Q: The target is a bacterial EVE domain-containing protein: MKTWLVNTNSKDKNGNPNAFKYMLRQNKAAAFYGKASEVDKIEKGDLVLLYHNKNRIISVGAVVTPYEGHDFSAMAKIEHWVDVNWLWKADFDSDFKPTNSINRNDIGITMVNGTVVNVSSQVSYKKLFAAIASHQNF

The starting design is a 75-residue minibinder: FGFSVDDSRKMTKEEYLKFLKDLYDFVKDSDELSDKDKDIIIKFIKLAKIPGKETDDLNSYAQLLINIIEIFLEN

How does it sit?

A: Mainly through its second and third helices. Helix 2 lies along the target's helical A130, F129, I132 and A133 and reaches loop residues Q136 and F138. Helix 3 runs from the target's strand residues A62, N85 and L87 to Y125, K126 and F129. All structures and changes in binding here are computed, and none is confirmed by measurement.

Q: Is the binder substitution I68H predicted to gain or lose affinity?

A: It is expected to lose a great deal. I68, in helix 3, rests against the target's F129, and with histidine no reliable pose emerges. A polar ring probably suits this greasy spot poorly.

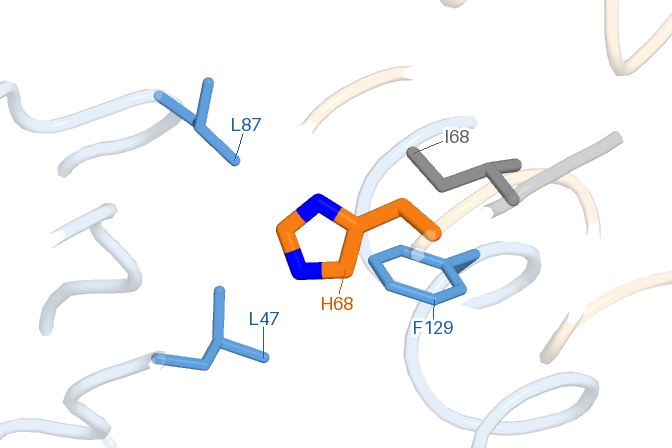
I68H laid onto the earlier pose near target L47, L87 and F129, with the old side chain gray, the new one orange and target residues blue. Only one of the repeated predictions is pictured each time, with dashes for its possible hydrogen bonds; only those that persist from model to model count as bonds in the text.

Q: Can G52K be regarded as beneficial?

A: No, it is predicted to be inconsequential. The helix 2 glycine has no steady contact, and lysine only grazes the target's L87, while binder N75 loses touch with target K126.

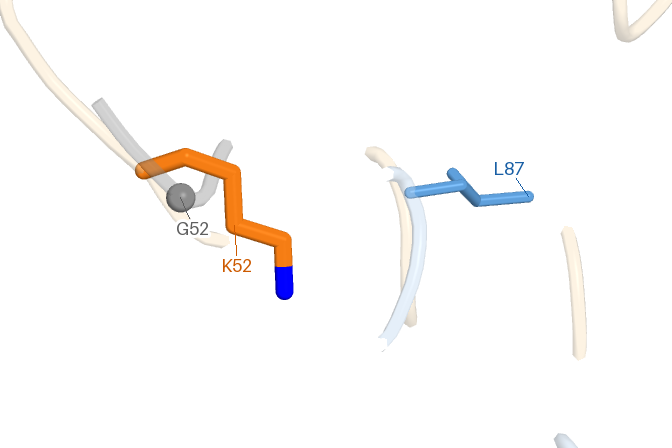
G52K beside target L87, with the old binder laid onto the new pose.

Q: True or false: N75Q is predicted to bind less tightly than the running best.

A: False; predicted binding is roughly equal. Either amide at the binder's tail leans on the target's K126, so the extra length adds little.

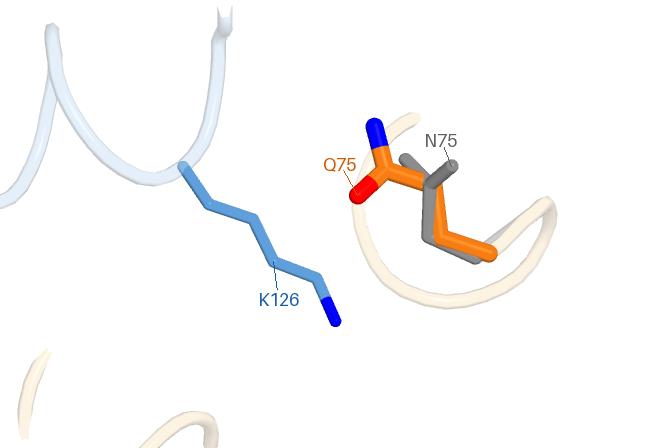
N75Q beside target K126, with the old binder laid onto the new pose.

Q: Is I71F expected to gain or lose affinity?

A: It is predicted to lose affinity. Both side chains reach from helix 3 to the target's Y125, but the variant loses binder N75's contact with target K126. The bulkier ring may unsettle the end of the helix.

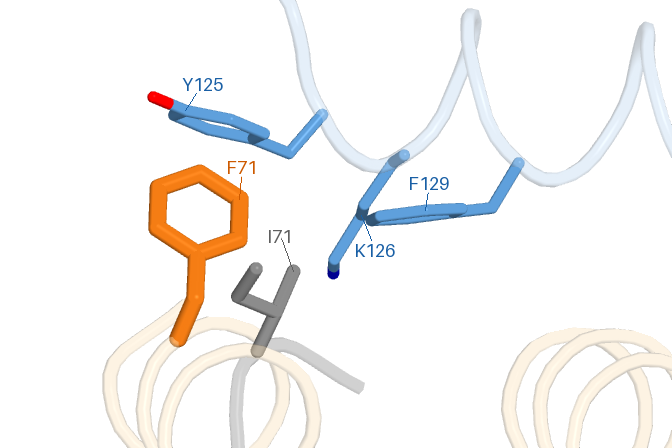
I71F with target Y125, K126 and F129.

Q: Does L47Q help engage the target?

A: Yes, it is predicted to be beneficial, and it becomes the running best. The helix 2 leucine touches the target's L87, Q136 and F138. Glutamine hydrogen-bonds to Q136 and the backbone of L87, and binder I71 gains contact with target F129. The site offers polar partners that leucine cannot satisfy, which may explain the gain.

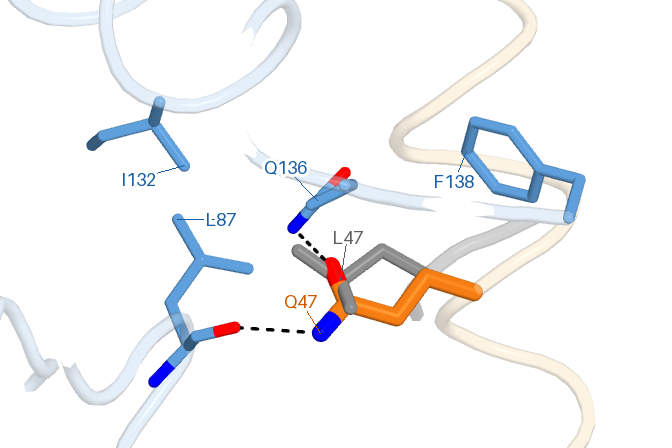
L47Q with target L87, I132, Q136 and F138.

Q: True or false: adding F44N weakens predicted binding.

A: False; it is predicted to bind far more tightly, and is carried forward with L47Q. The helix 2 phenylalanine lies against the target's F129, I132 and A133. Asparagine still touches F129 and hydrogen-bonds to its backbone. Binder I40 also reaches F129 and binder K43 gains a backbone hydrogen bond to target Q136, although binder D37 loses its salt bridge to target K126 and I71 leaves F129. The smaller residue plausibly lets the helix settle closer.

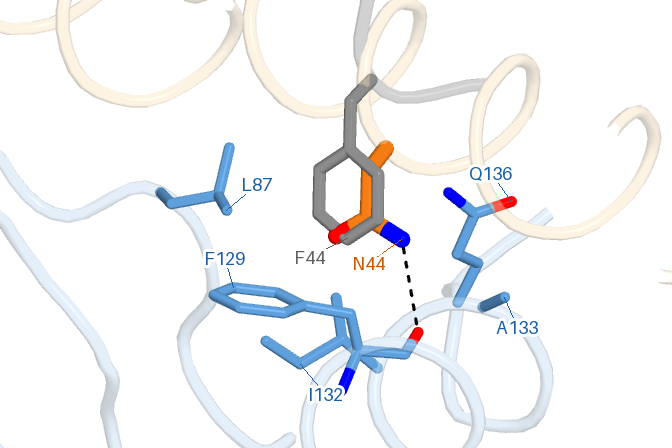
F44N with target L87, F129, I132, A133 and Q136.

Q: Which way is D57W expected to move affinity?

A: Sharply down, in the prediction. D57, in the loop before helix 3, touches the target's V64 and makes a backbone hydrogen bond with N85. Tryptophan touches target N27, V64 and N85, but that bond disappears, as do binder S60's bond to N85 and binder L64's contact with target L47. Its bulk seems to displace the neighbors.

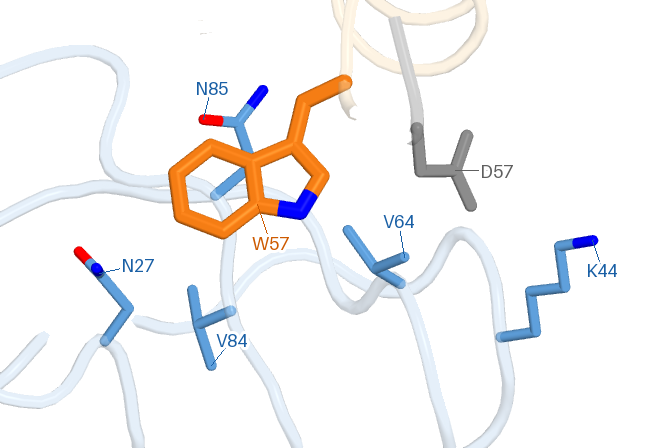
D57W with target N27, K44, V64, V84 and N85.

Q: Can L64Q be counted as beneficial?

A: No, it is predicted to be strongly detrimental. This helix 3 leucine nestles among the target's L47, A62 and L87. Glutamine keeps only the last two, and binder K43, Q47 and S60 each lose a contact, though D37's salt bridge returns. An amide probably pays to shed water here without finding a partner.

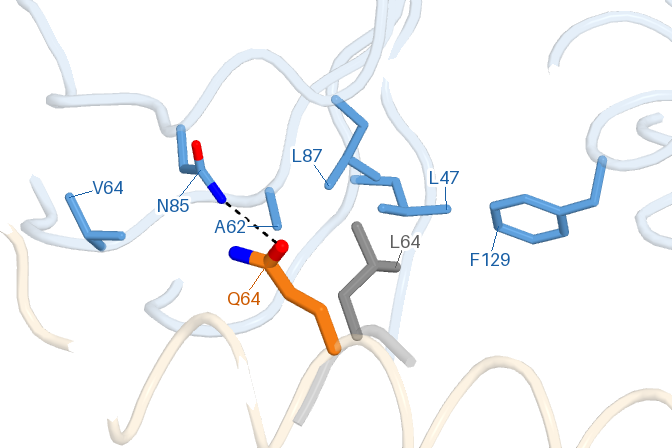
L64Q with target L47, A62, V64, N85, L87 and F129.

Q: True or false: Y24F is expected to bind less tightly than the running best.

A: False; computed binding is about level. Neither ring at this helix 1 position makes steady contact with the target.

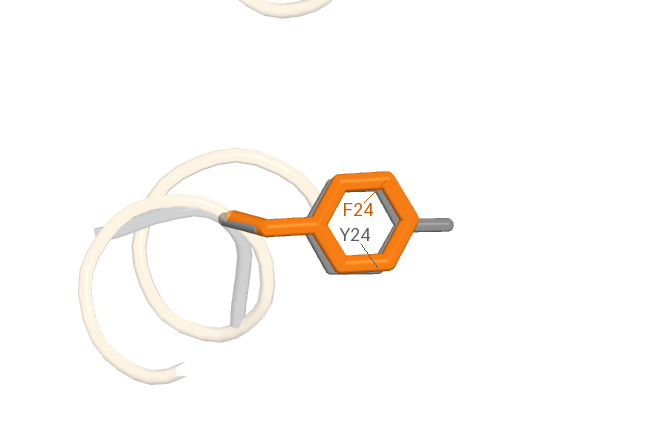
Y24F, with no target residue close enough to be drawn.

Q: Is N75Q predicted to gain or lose affinity now that the binder carries L47Q+F44N?

A: Neither; affinity is expected to hold. Glutamine turns a glancing touch on the target's K126 into fuller contact, while binder K43 stops resting against target Q136.

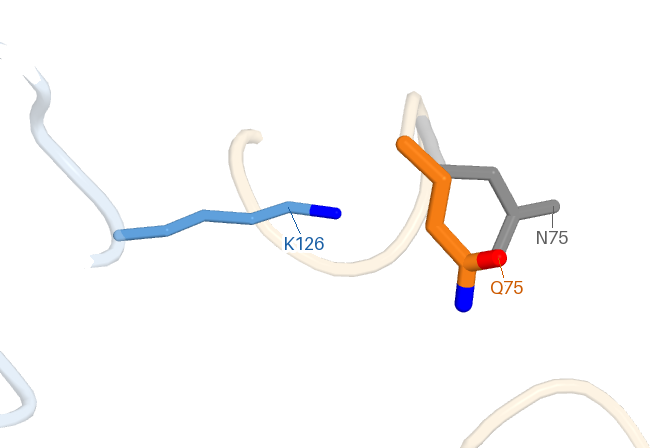
N75Q with target K126.

Q: Is F72E good for engagement of the target?

A: No, it is predicted to be very harmful. F72, in helix 3, lies against the target's K126 and F129, and glutamate leaves the complex without a dependable pose. Any attraction to the lysine apparently cannot replace the ring's nonpolar surface.

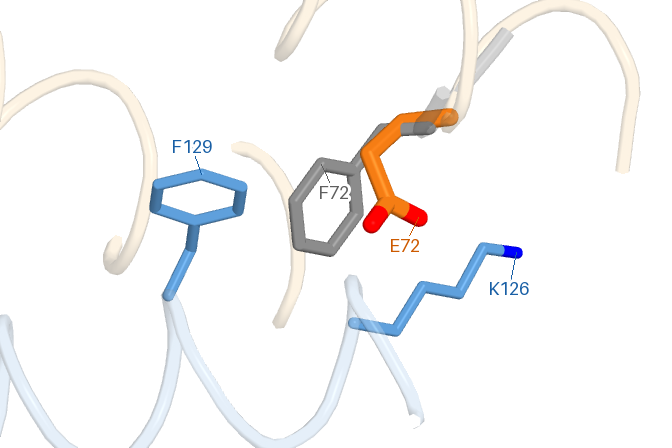
F72E laid onto the earlier pose near target K126 and F129.

Q: True or false: P51K loosens modelled binding.

A: False; it is predicted to bind more tightly, and joins L47Q+F44N in the running best. The helix 2 proline has no steady contact, whereas lysine lies against the target's L87, despite the like charge of target K89 nearby. Binder K43 shifts from target Q136 to F138. The gain could come from lysine's long hydrocarbon stem or from relieving the helix of a proline.

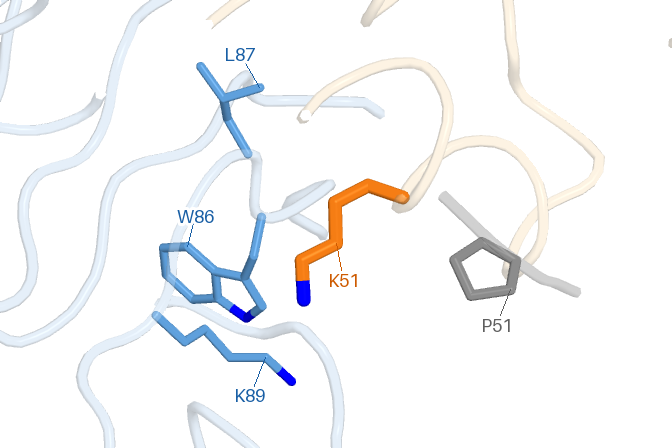
P51K near target W86, L87 and K89, with the old binder laid onto the new pose.

Q: Would Q47N be expected to gain or lose affinity?

A: Probably neither. The shorter amide still touches the target's L87 and Q136 but loses the hydrogen bond to L87's backbone, while binder I40 gains target A133. That bond therefore looks dispensable, and polarity or fit may better explain the advantage over leucine. Q47 stays.

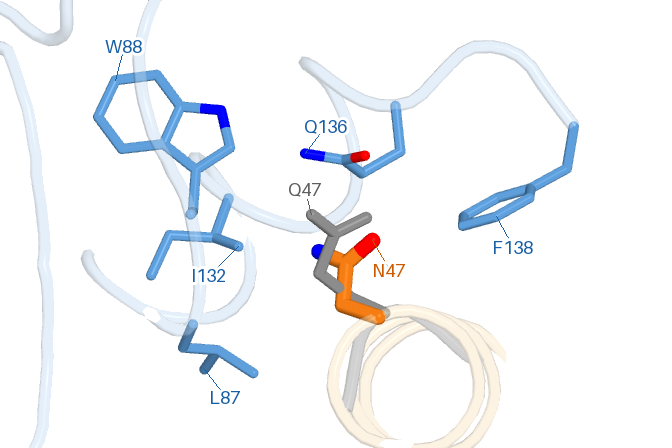
Q47N with target L87, W88, I132, Q136 and F138.

Q: Can N44K be regarded as beneficial?

A: No, it is predicted to be severely detrimental. Asparagine bonds to the backbone of the target's F129, whereas lysine yields no trustworthy pose. Since phenylalanine also fares much worse than asparagine, the site seems to prefer something small, neutral and polar.

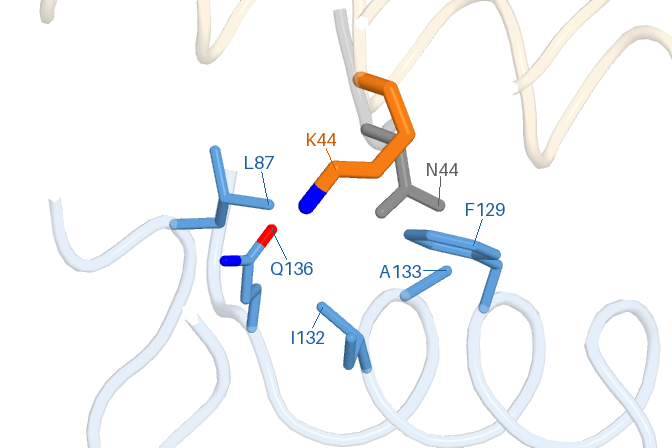
N44K with target L87, F129, I132, A133 and Q136.

Q: True or false: L64F is computed to bind less tightly than the running best.

A: True, far less tightly in the prediction. The ring keeps the target's L47 and L87 but trades A62 for F129, and binder N44 no longer nestles against F129. Taken with L64Q, this suggests that the site needs leucine's size and shape as well as its greasiness.

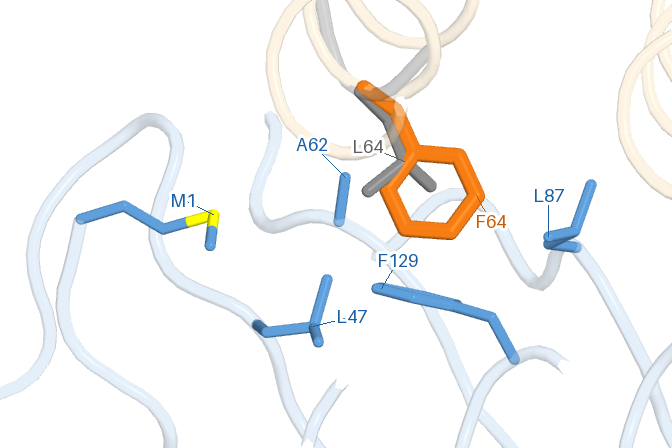
L64F with target M1, L47, A62, L87 and F129.

Q: Is Y61F predicted to gain or lose affinity?

A: Neither; predicted affinity stays about the same. The helix 3 tyrosine lies against the target's N85 and W86 and hydrogen-bonds to W86's backbone. Phenylalanine loses that bond but adds target L87, and binder T55 gains a hydrogen bond to N85. These changes may offset one another, and Y61 stays.

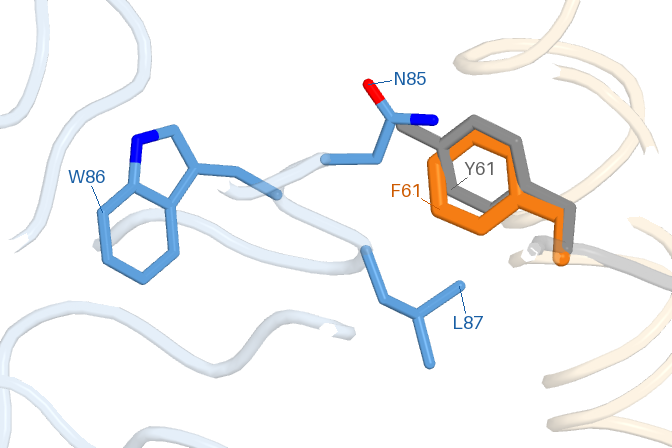
Y61F with target N85, W86 and L87.

Q: Does E74Y benefit the design?

A: No, it is predicted to make little difference. Neither residue at this tail position steadily touches the target. Binder I71 gains contact with target F129, and binder N75 a backbone hydrogen bond to target K126, to no evident benefit.

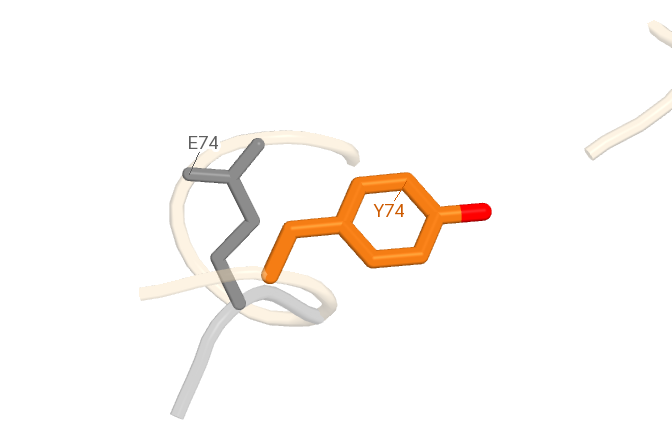
E74Y, with no target residue close enough to be drawn.

Q: True or false: D57I is expected to bind less tightly than the running best.

A: True; predicted binding is much weaker. Isoleucine still touches the target's N85 but loses the backbone hydrogen bond and the contact with V64. Binder K51 also moves away from target K89. Both hydrophobic replacements lose that bond, so aspartate may hold the loop in a shape that allows it.

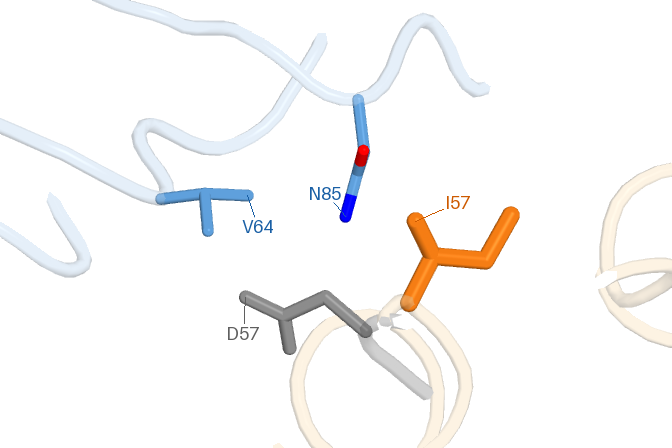
D57I with target V64 and N85.

Q: Which design is best overall?

A: The one carrying F44N+L47Q+P51K, which is predicted to bind far better than the start, with a confidently modelled interface: FGFSVDDSRKMTKEEYLKFLKDLYDFVKDSDELSDKDKDIIIKNIKQAKIKGKETDDLNSYAQLLINIIEIFLEN

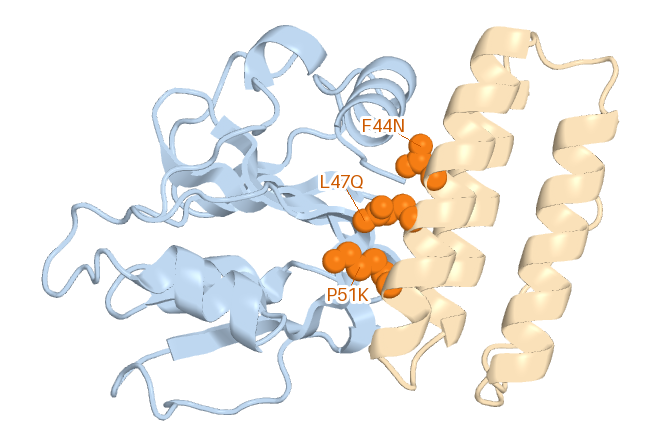
The whole final complex, target pale blue and binder pale orange, with side chains that differ from the start as orange spheres.

Q: What does this target want from a binder?

A: The predictions favor a nonpolar helix 3 face beside a more polar helix 2. On helix 3, they favor leucine at 64 against the target's L47, A62 and L87, isoleucine at 68 and phenylalanine at 72 around its F129, and isoleucine at 71 against its Y125. Either tyrosine or phenylalanine serves at 61.

On helix 2, they favor asparagine at 44 facing the backbone of target F129, either amide at 47 between target L87 and Q136, and lysine over proline at 51. In the loop, they favor aspartate at 57 beside target N85. The substitutions at binder positions 24, 52, 74 and 75 matter little.

The things to avoid, by these predictions, are polar or charged side chains at 64, 68 and 72, phenylalanine at 64 or 71, long or bulky residues at 44, and hydrophobic ones at 57.